Client: The target is a Phage-Barnase-EndoU-ColicinE5/D-RelE like nuclease 2 domain-containing protein from the Parcubacteria group, possibly just one domain of it: MFDNNTHCPYYWIKERFVSPFGTIELTAEREKHIVLFHPEVRGQRKHVNATLAEPEVIRRSRFDPKVFILYRMISQGKYLAVVVKTNHRNFILTAYLTRNIQQS

The starting design is an 81-residue minibinder: MEDLEIEFWNLFDELNAALRQYAEQKQEDKEAKDLFWRVMDKYIAKAFDEEEEVDLETLMKKMEEMIKDIKNGTIDYKEYL

This is the structural model for those sequences.
């Protein structure tokens, strides 16, 4: 059984999520990064699942057409944003809480 | 290339952490907490809206400068709003 300490393989897939883009992967490295920089997202796995499975808003990055932010409201005036990179493999870049969803 | 977008999001995450730490230090200061949210919203908008024609590298340099100023205690949030 793997644990969450520093000897986990860098490329190890911690979890897979269903989404409109297909399967989206969360690597051990990305999870560690997100927890380190966005501790407010810790324990929000149900909201991550919901946001990826049924996003309320999807925005595309103007810098990279393969990068999207998926948004879903988790409480009044507060959204979970999950940033994904889509390629032949889709993976989570980061996740964070925000009060604003950018409209096109 | 596309690697630059990954670097942007890593830098965005570092900025988010620095701003949150600042807001936590000022937890009784509503103005500081409001500044945190307004700055985060603005930098998200720059990444996804054509509000300004700022290239990715220029945006990243501004974010790096903000992180540096926060850590040094010299941040002037009005400069970044």
């Amino acid at each position: 059984m793997f644990d969450n300490n520093t000897h986990c393989p860098y490329y190890w897939i911690k979890e897979r999520f269903v989404s409109p883009f297909g399967t989206i992967e969360l690597t051990a490295e990305r999870e560690k990064h997100i927890v380190l920089f966005h501790p407010e997202v810790r324990g929000q796995r149900k909201h991550v699942n919901a946001t990826l499975a049924e996003p309320e808003v999807i925005r595309r990055s103007r810098f990279d057409p393969k990068v999207f932010i998926l948004y879903r409201m988790i409480s009044q005036g507060k959204y979970l944003a999950v940033v994904v990179k889509t390629n032949h493999r889709n993976f989570i870049l980061t996740a964070y809480l925000t009060r604003n969803i950018q409209q096109s | 290339m596309e690697d630059l977008e990954i670097e942007f999001w890593n830098l965005f995450d570092e900025l988010n952490a620095a701003l949150r730490q600042y807001a936590e230090q000022k937890q009784e200061d509503k103005e500081a907490k409001d500044l945190f949210w307004r700055v985060m919203d603005k930098y998200i908008a720059k990444a996804f809206d054509e509000e300004e024609e700022v290239d990715l590298e220029t945006l990243m340099k501004k974010m790096e400068e903000m992180i540096k100023d926060i850590k040094n205690g010299t941040i002037d949030y009005k400069e970044y709003l």

Where do they meet?

Consultant: The binder's first helix lies across target H33, F37 and H38 and strand residues including V83, T94 and Y96. Its second helix runs past target Y96 to Q102, and the end of that helix, the following loop and the third helix meet target R59 to F63. All structures and outcomes here are model predictions, untested by experiment. Each trial mutates the binder and is compared with the incumbent, the best design so far.

Client: Is the first trial, D13E with F48D, bad news for binding?

Consultant: Yes, it is predicted to be bad news, and the variant cannot be placed reliably. Binder D13 hydrogen-bonds to target H33, H38 and T94, while binder F48 rests against target R59 to S61 and I69. Glutamate may overreach the first site, and aspartate puts a charge where a ring packed. Either could be responsible.

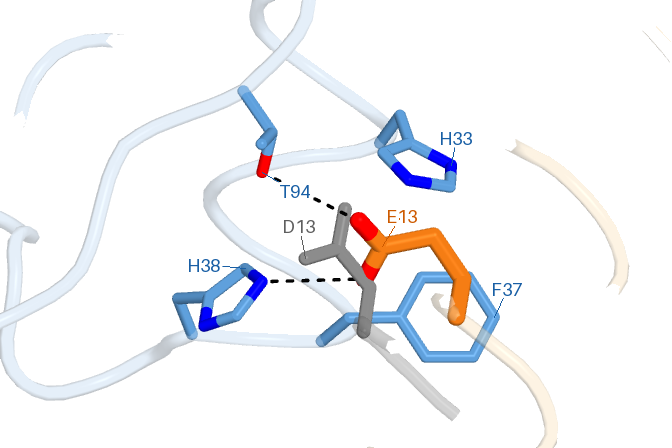
D13E beside target H33, F37, H38 and T94, with the old side chain gray, the new one orange and target residues blue. Dashes in these pictures mark polar contacts in a single prediction; the text goes by what most predictions agree on, which may be fewer bonds.

Client: Suppose I6L and E52Y were present. Would the binder become a poorer one?

Consultant: No, a better one by prediction, and both mutations enter the incumbent. In the first helix, L6 only grazes target R30 and L93. In the loop, Y52 makes a backbone hydrogen bond to target R62, which E52 merely brushed. Binder D3 also gains a salt bridge to target K85, though it nears the like-charged target D64. Neither mutation can be credited alone.

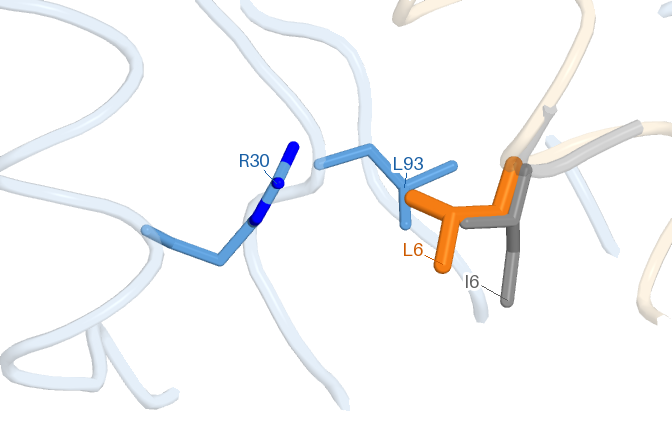
I6L with target R30 and L93.

Client: Does the I44Q, L56I variant hold onto the target as well as before?

Consultant: Yes, and even better in the model, so both are kept. In the second helix, I44 simply leaned on target Q102, whereas Q44 hydrogen-bonds to target Y71, Y96, T98 and the N100 backbone. I56 packs against target F63 as L56 did. An amide suits those hydroxyl groups, though this trial cannot separate the two mutations.

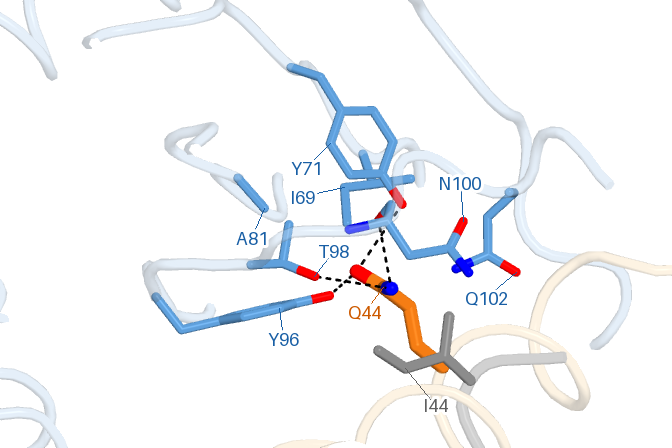
I44Q among target Y71, Y96, T98, N100 and Q102.

Client: Is combining W9Y, F48Y and E50M bad news?

Consultant: Yes, very bad news for predicted binding, with no trustworthy pose. Binder W9 covers target V83, T94 and Y96, binder F48 sits against target I69 and R59 to S61, and binder E50 hardly reaches target R62. The new hydroxyls may lack partners in these packed sites, but the cause is unresolved.

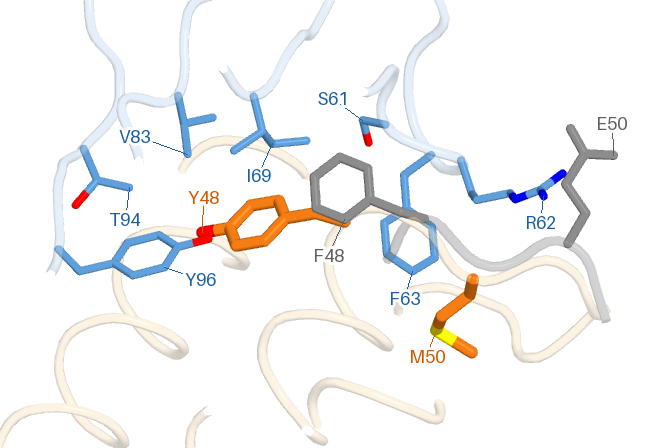
F48Y and E50M near target S61, R62, F63 and I69.

Client: Suppose the next trial has Q44M alone. Would that make a poorer binder?

Consultant: Yes, a poorer one is expected. Methionine still touches target Y96 but gives up all of the glutamine's hydrogen bonds. As the side chains are similar in size, I infer that the polar tip matters here.

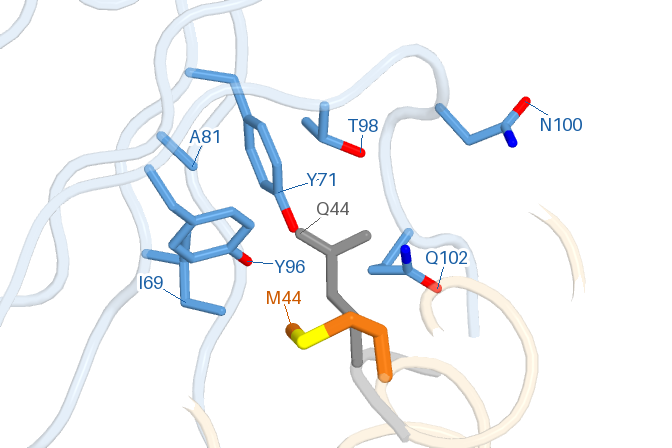
Q44M with target Y71, Y96, T98 and N100.

Client: Does the W9F variant hold on as well as the incumbent?

Consultant: No, it is predicted to hold on less well. The smaller ring keeps target V83 and T94 but no longer reaches Y96, and binder F48 loses target Q102. Tryptophan's broad face seems to be what spans this patch.

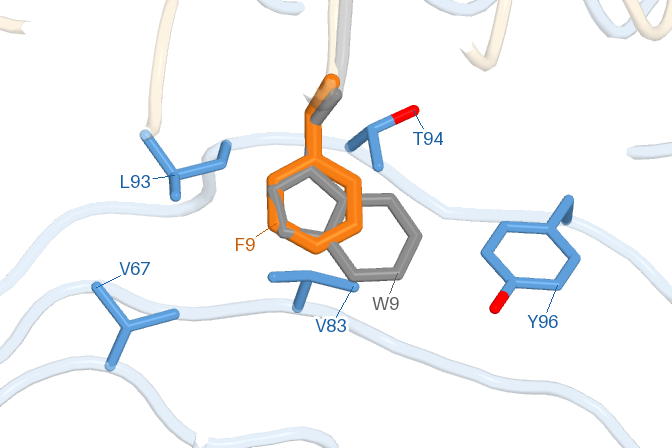
W9F against target V83, T94 and Y96.

Client: Are E14F, A17I and D41S together bad news?

Consultant: Yes, the computed result is far worse, and no dependable pose emerges. Binder E14 and A17 both touch target F37, and binder D41, in the second helix, touches target N100. Added bulk could crowd F37, or serine could fall short of N100, but the trial cannot tell these apart.

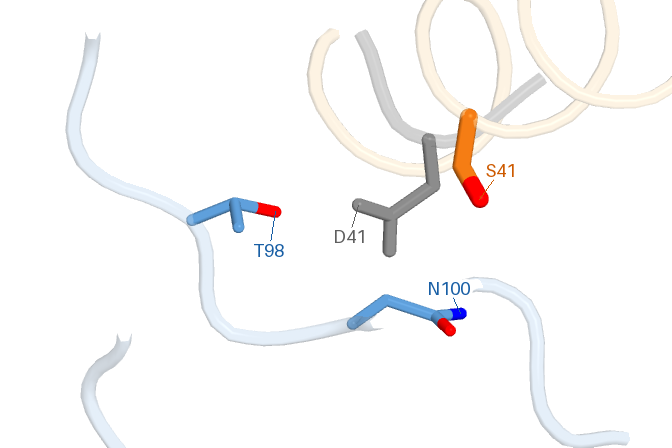
D41S near target T98 and N100, with the variant laid onto the earlier design's pose.

Client: Suppose F8I were present. Would the binder be poorer?

Consultant: Yes, much poorer by prediction. Both side chains reach from the first helix to target F63. However, binder A47 loses its backbone bond to target R62, and binder Q44 loses target Y71 and the N100 backbone, despite a new bond from binder N10 to target H33. The aromatic ring may help seat the whole binder.

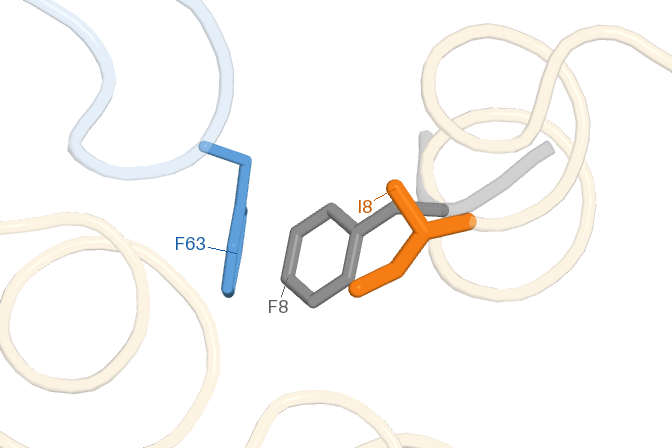
F8I next to target F63.

Client: Does the D13Y variant hold on as well?

Consultant: No, its predicted hold is far weaker, and its placement is uncertain. The short carboxylate accepts hydrogen bonds from target H33, H38 and T94. Tyrosine is probably too large for that space and cannot reproduce the arrangement.

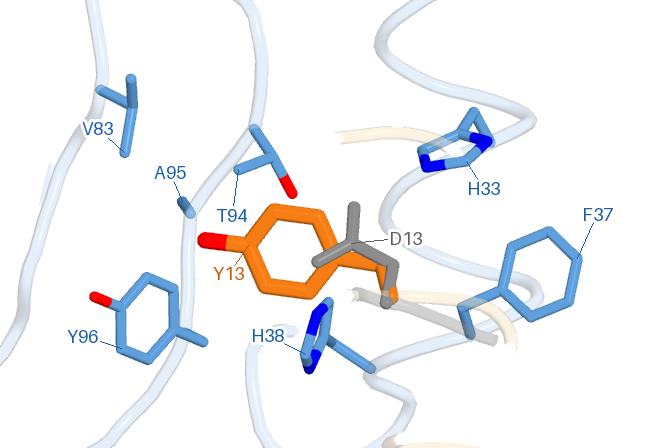
D13Y among target H33, F37, H38 and T94, with the variant laid onto the earlier design's pose.

Client: Is D13F with K46Q bad news?

Consultant: Yes, very bad news in the model, again without a reliable pose. Binder K46 bonds to target R62 through its backbone, which glutamine could also do. Phenylalanine offers nothing to the polar partners of binder D13, so it is the likelier cause, given D13Y.

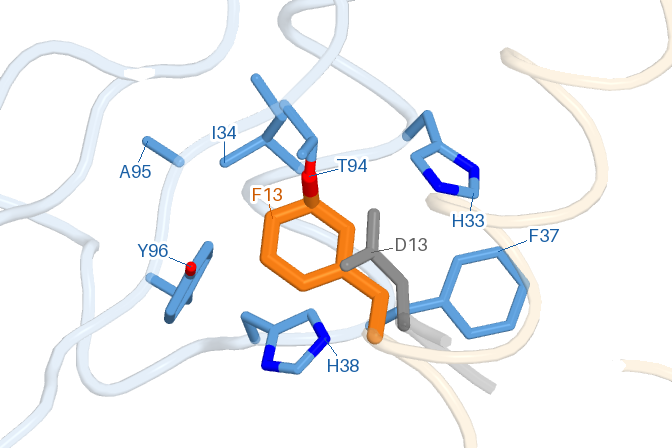
D13F with target H33, F37, H38 and T94.

Client: Suppose the trial is E5V. Would the binder become poorer?

Consultant: No, a far better one is predicted, and V5 joins the incumbent. This first-helix position gives up a hydrogen bond to target S61 and contact with F63, but still packs against target D64 and V67. Plausibly, removing a negative charge beside D64 and offering V67 a nonpolar neighbor outweighs the lost bond.

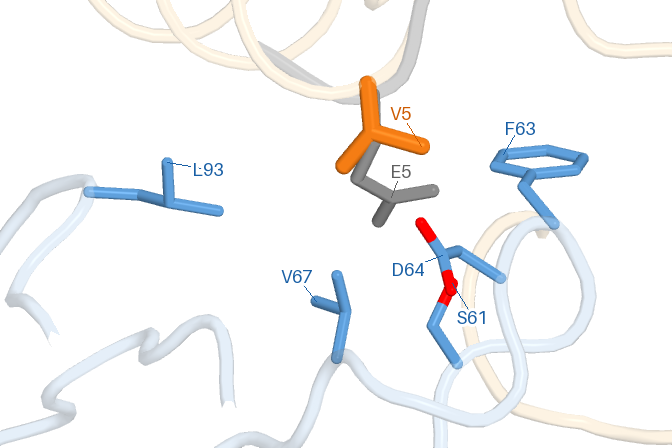
E5V near target S61, F63, D64 and V67.

Client: Does the N16M, A45K, K46A variant hold on as well as before?

Consultant: Yes, and even better by prediction, so all three are carried forward. Their own contacts hardly change: binder M16 lies against target H38, K45 skims target Q102, and A46 keeps the backbone bond to target R62. Nearby, binder M40 gains packing on target Y96 and T98. The second helix may settle more closely, but no single mutation can take the credit.

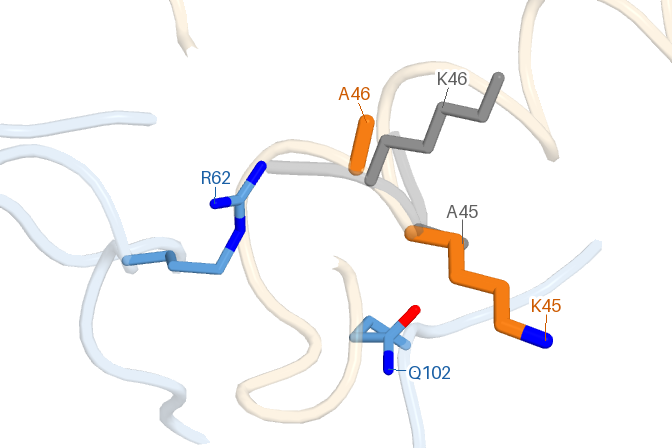
K46A and A45K with target R62 and Q102.

Client: Is A47M bad news?

Consultant: Yes, modelled binding is worse. At the end of the second helix, methionine keeps alanine's backbone bond to target R62 and contact with F63, and adds target S61. But binder F8 loses target F63, suggesting that the longer side chain intrudes on their packing.

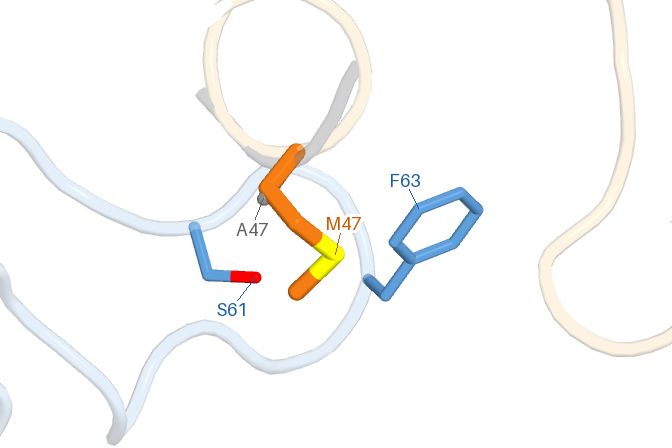
A47M beside target S61 and F63.

Client: Suppose L6N and E50G were present. Would that be a poorer binder?

Consultant: Yes, a poorer one is expected. Binder N6 gains a hydrogen bond to target K85, and G50 remains marginal to target R62. Yet binder V5 loses target V67, W9 loses target Y96, and F48 loses target Q102. The new bond apparently cannot repay the lost packing, whichever mutation causes it.

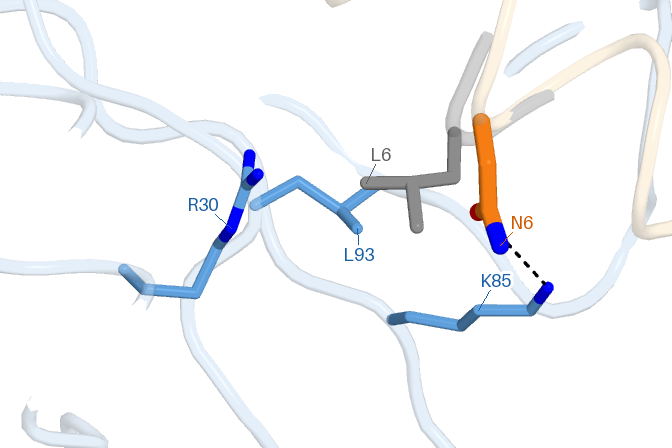
L6N with target R30, K85 and L93.

Client: Does the M40N, K68E variant hold on as well?

Consultant: Yes, just about as well in the model, so the incumbent stays. Binder N40 trades methionine's packing on target Y96 for hydrogen bonds to target T98 and the L97 backbone, perhaps an even exchange. Binder position 68, in the third helix, has no lasting target contact either way.

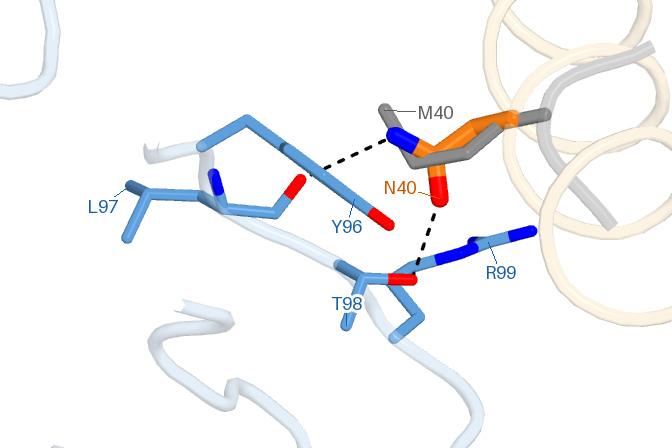
M40N along target Y96, L97, T98 and R99.

Client: Is the trial with F12Y, A47G and I56V bad news?

Consultant: Yes, predicted binding is far worse. Binder Y12 still meets target Y96, and binder V56 still meets target F63. Binder G47 keeps the backbone bond to target R62 but loses F63, and binder Y52 stops packing on R62. Thinner packing there, or glycine loosening the helix, could explain it, though the added hydroxyl may also contribute.

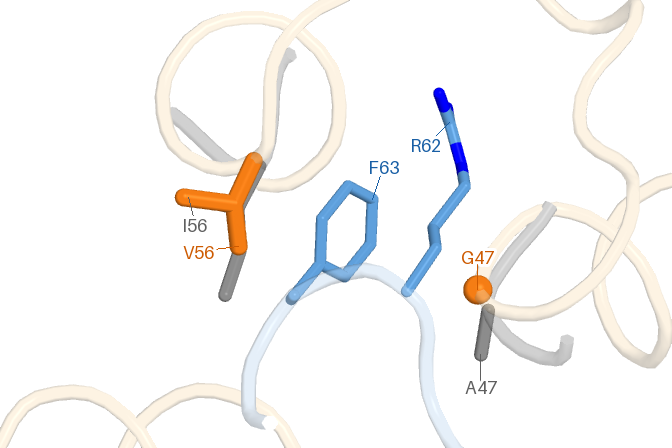
A47G and I56V with target R62 and F63.

Client: Suppose E14M and K42I were present. Would the binder be poorer?

Consultant: No, it is predicted to be about as good as before, and neither is kept. Binder M14 touches target F37 as glutamate did, and binder position 42 has no steady partner on the target. Neither charge appears essential.

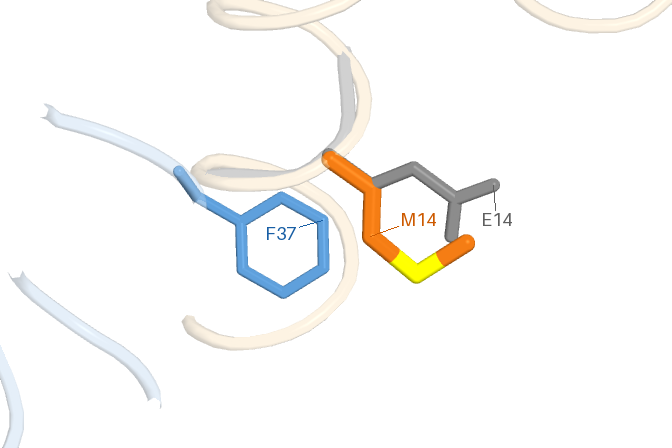
E14M next to target F37.

Client: Does the F8V, I56Y variant hold on as well?

Consultant: No, its computed hold is far weaker. Binder V8 no longer reaches target F63. Binder Y56 does, but binder A47 and L59 lose it, even as A47 gains a backbone bond to target S61. The nonpolar cluster seems to come apart, which fits F8I, although tyrosine's bulk may share the blame.

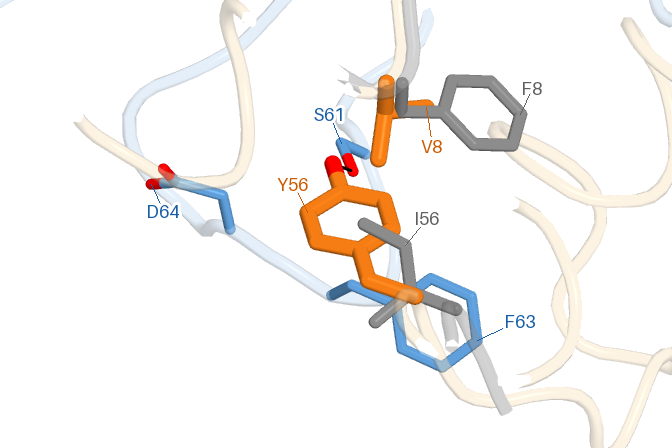
I56Y and F8V near target S61, F63 and D64.

Client: Is Q44Y bad news?

Consultant: Yes, very bad news by prediction. Tyrosine packs against target Y71 but forms none of glutamine's hydrogen bonds. Binder W9 also loses target Y96, and binder F48 loses target Q102. As with methionine, the polar network is gone, and the ring may additionally push neighbors out of place.

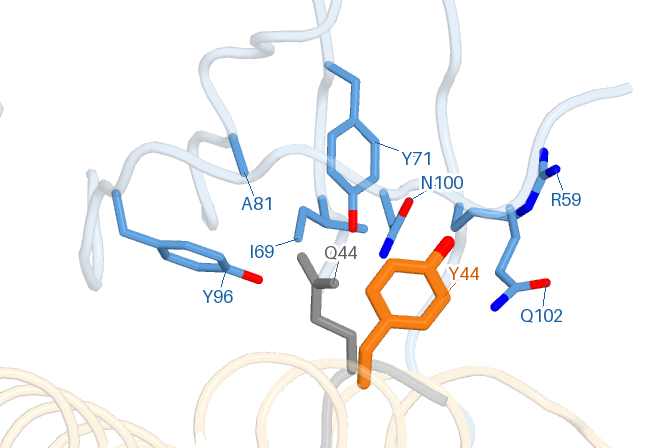
Q44Y among target Y71, Y96, N100 and Q102.

Client: Which design comes out best overall?

Consultant: The one carrying E5V, I6L, N16M, I44Q, A45K, K46A, E52Y and L56I. It is predicted to bind far better than the start, with a confidently modelled interface. Its sequence is: MEDLVLEFWNLFDELMAALRQYAEQKQEDKEAKDLFWRVMDKYQKAAFDEEYEVDIETLMKKMEEMIKDIKNGTIDYKEYL

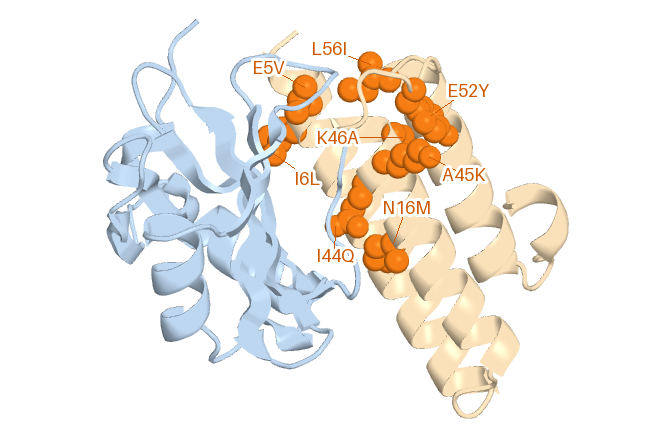
The final complex, with the target pale blue, the binder pale orange and side chains that differ from the start as orange spheres.

Client: What does this target want from a binder?

Consultant: The predictions favor two polar anchors: a short carboxylate at binder position 13 for target H33, H38 and T94, and glutamine at 44 for target Y71, Y96, T98 and the N100 backbone. They favor tryptophan at binder position 9 across target V83, T94 and Y96, and valine rather than glutamate at 5, beside target D64 and V67.

Target F63 appears best served by a nonpolar cluster of binder F8, A47, I56 and L59, while backbone groups at binder positions 46, 47, 52 and 54 hold target R62. Binder F48 packs widely and looks worth keeping, though it is never changed alone. Binder positions 14, 40, 42 and 68 seem tolerant of the substitutions tried.

The predictions argue against aromatic rings at binder positions 13 and 44, smaller side chains at 8 and 9, extra bulk at 47, and gaining a hydrogen bond at the expense of packing across the interface.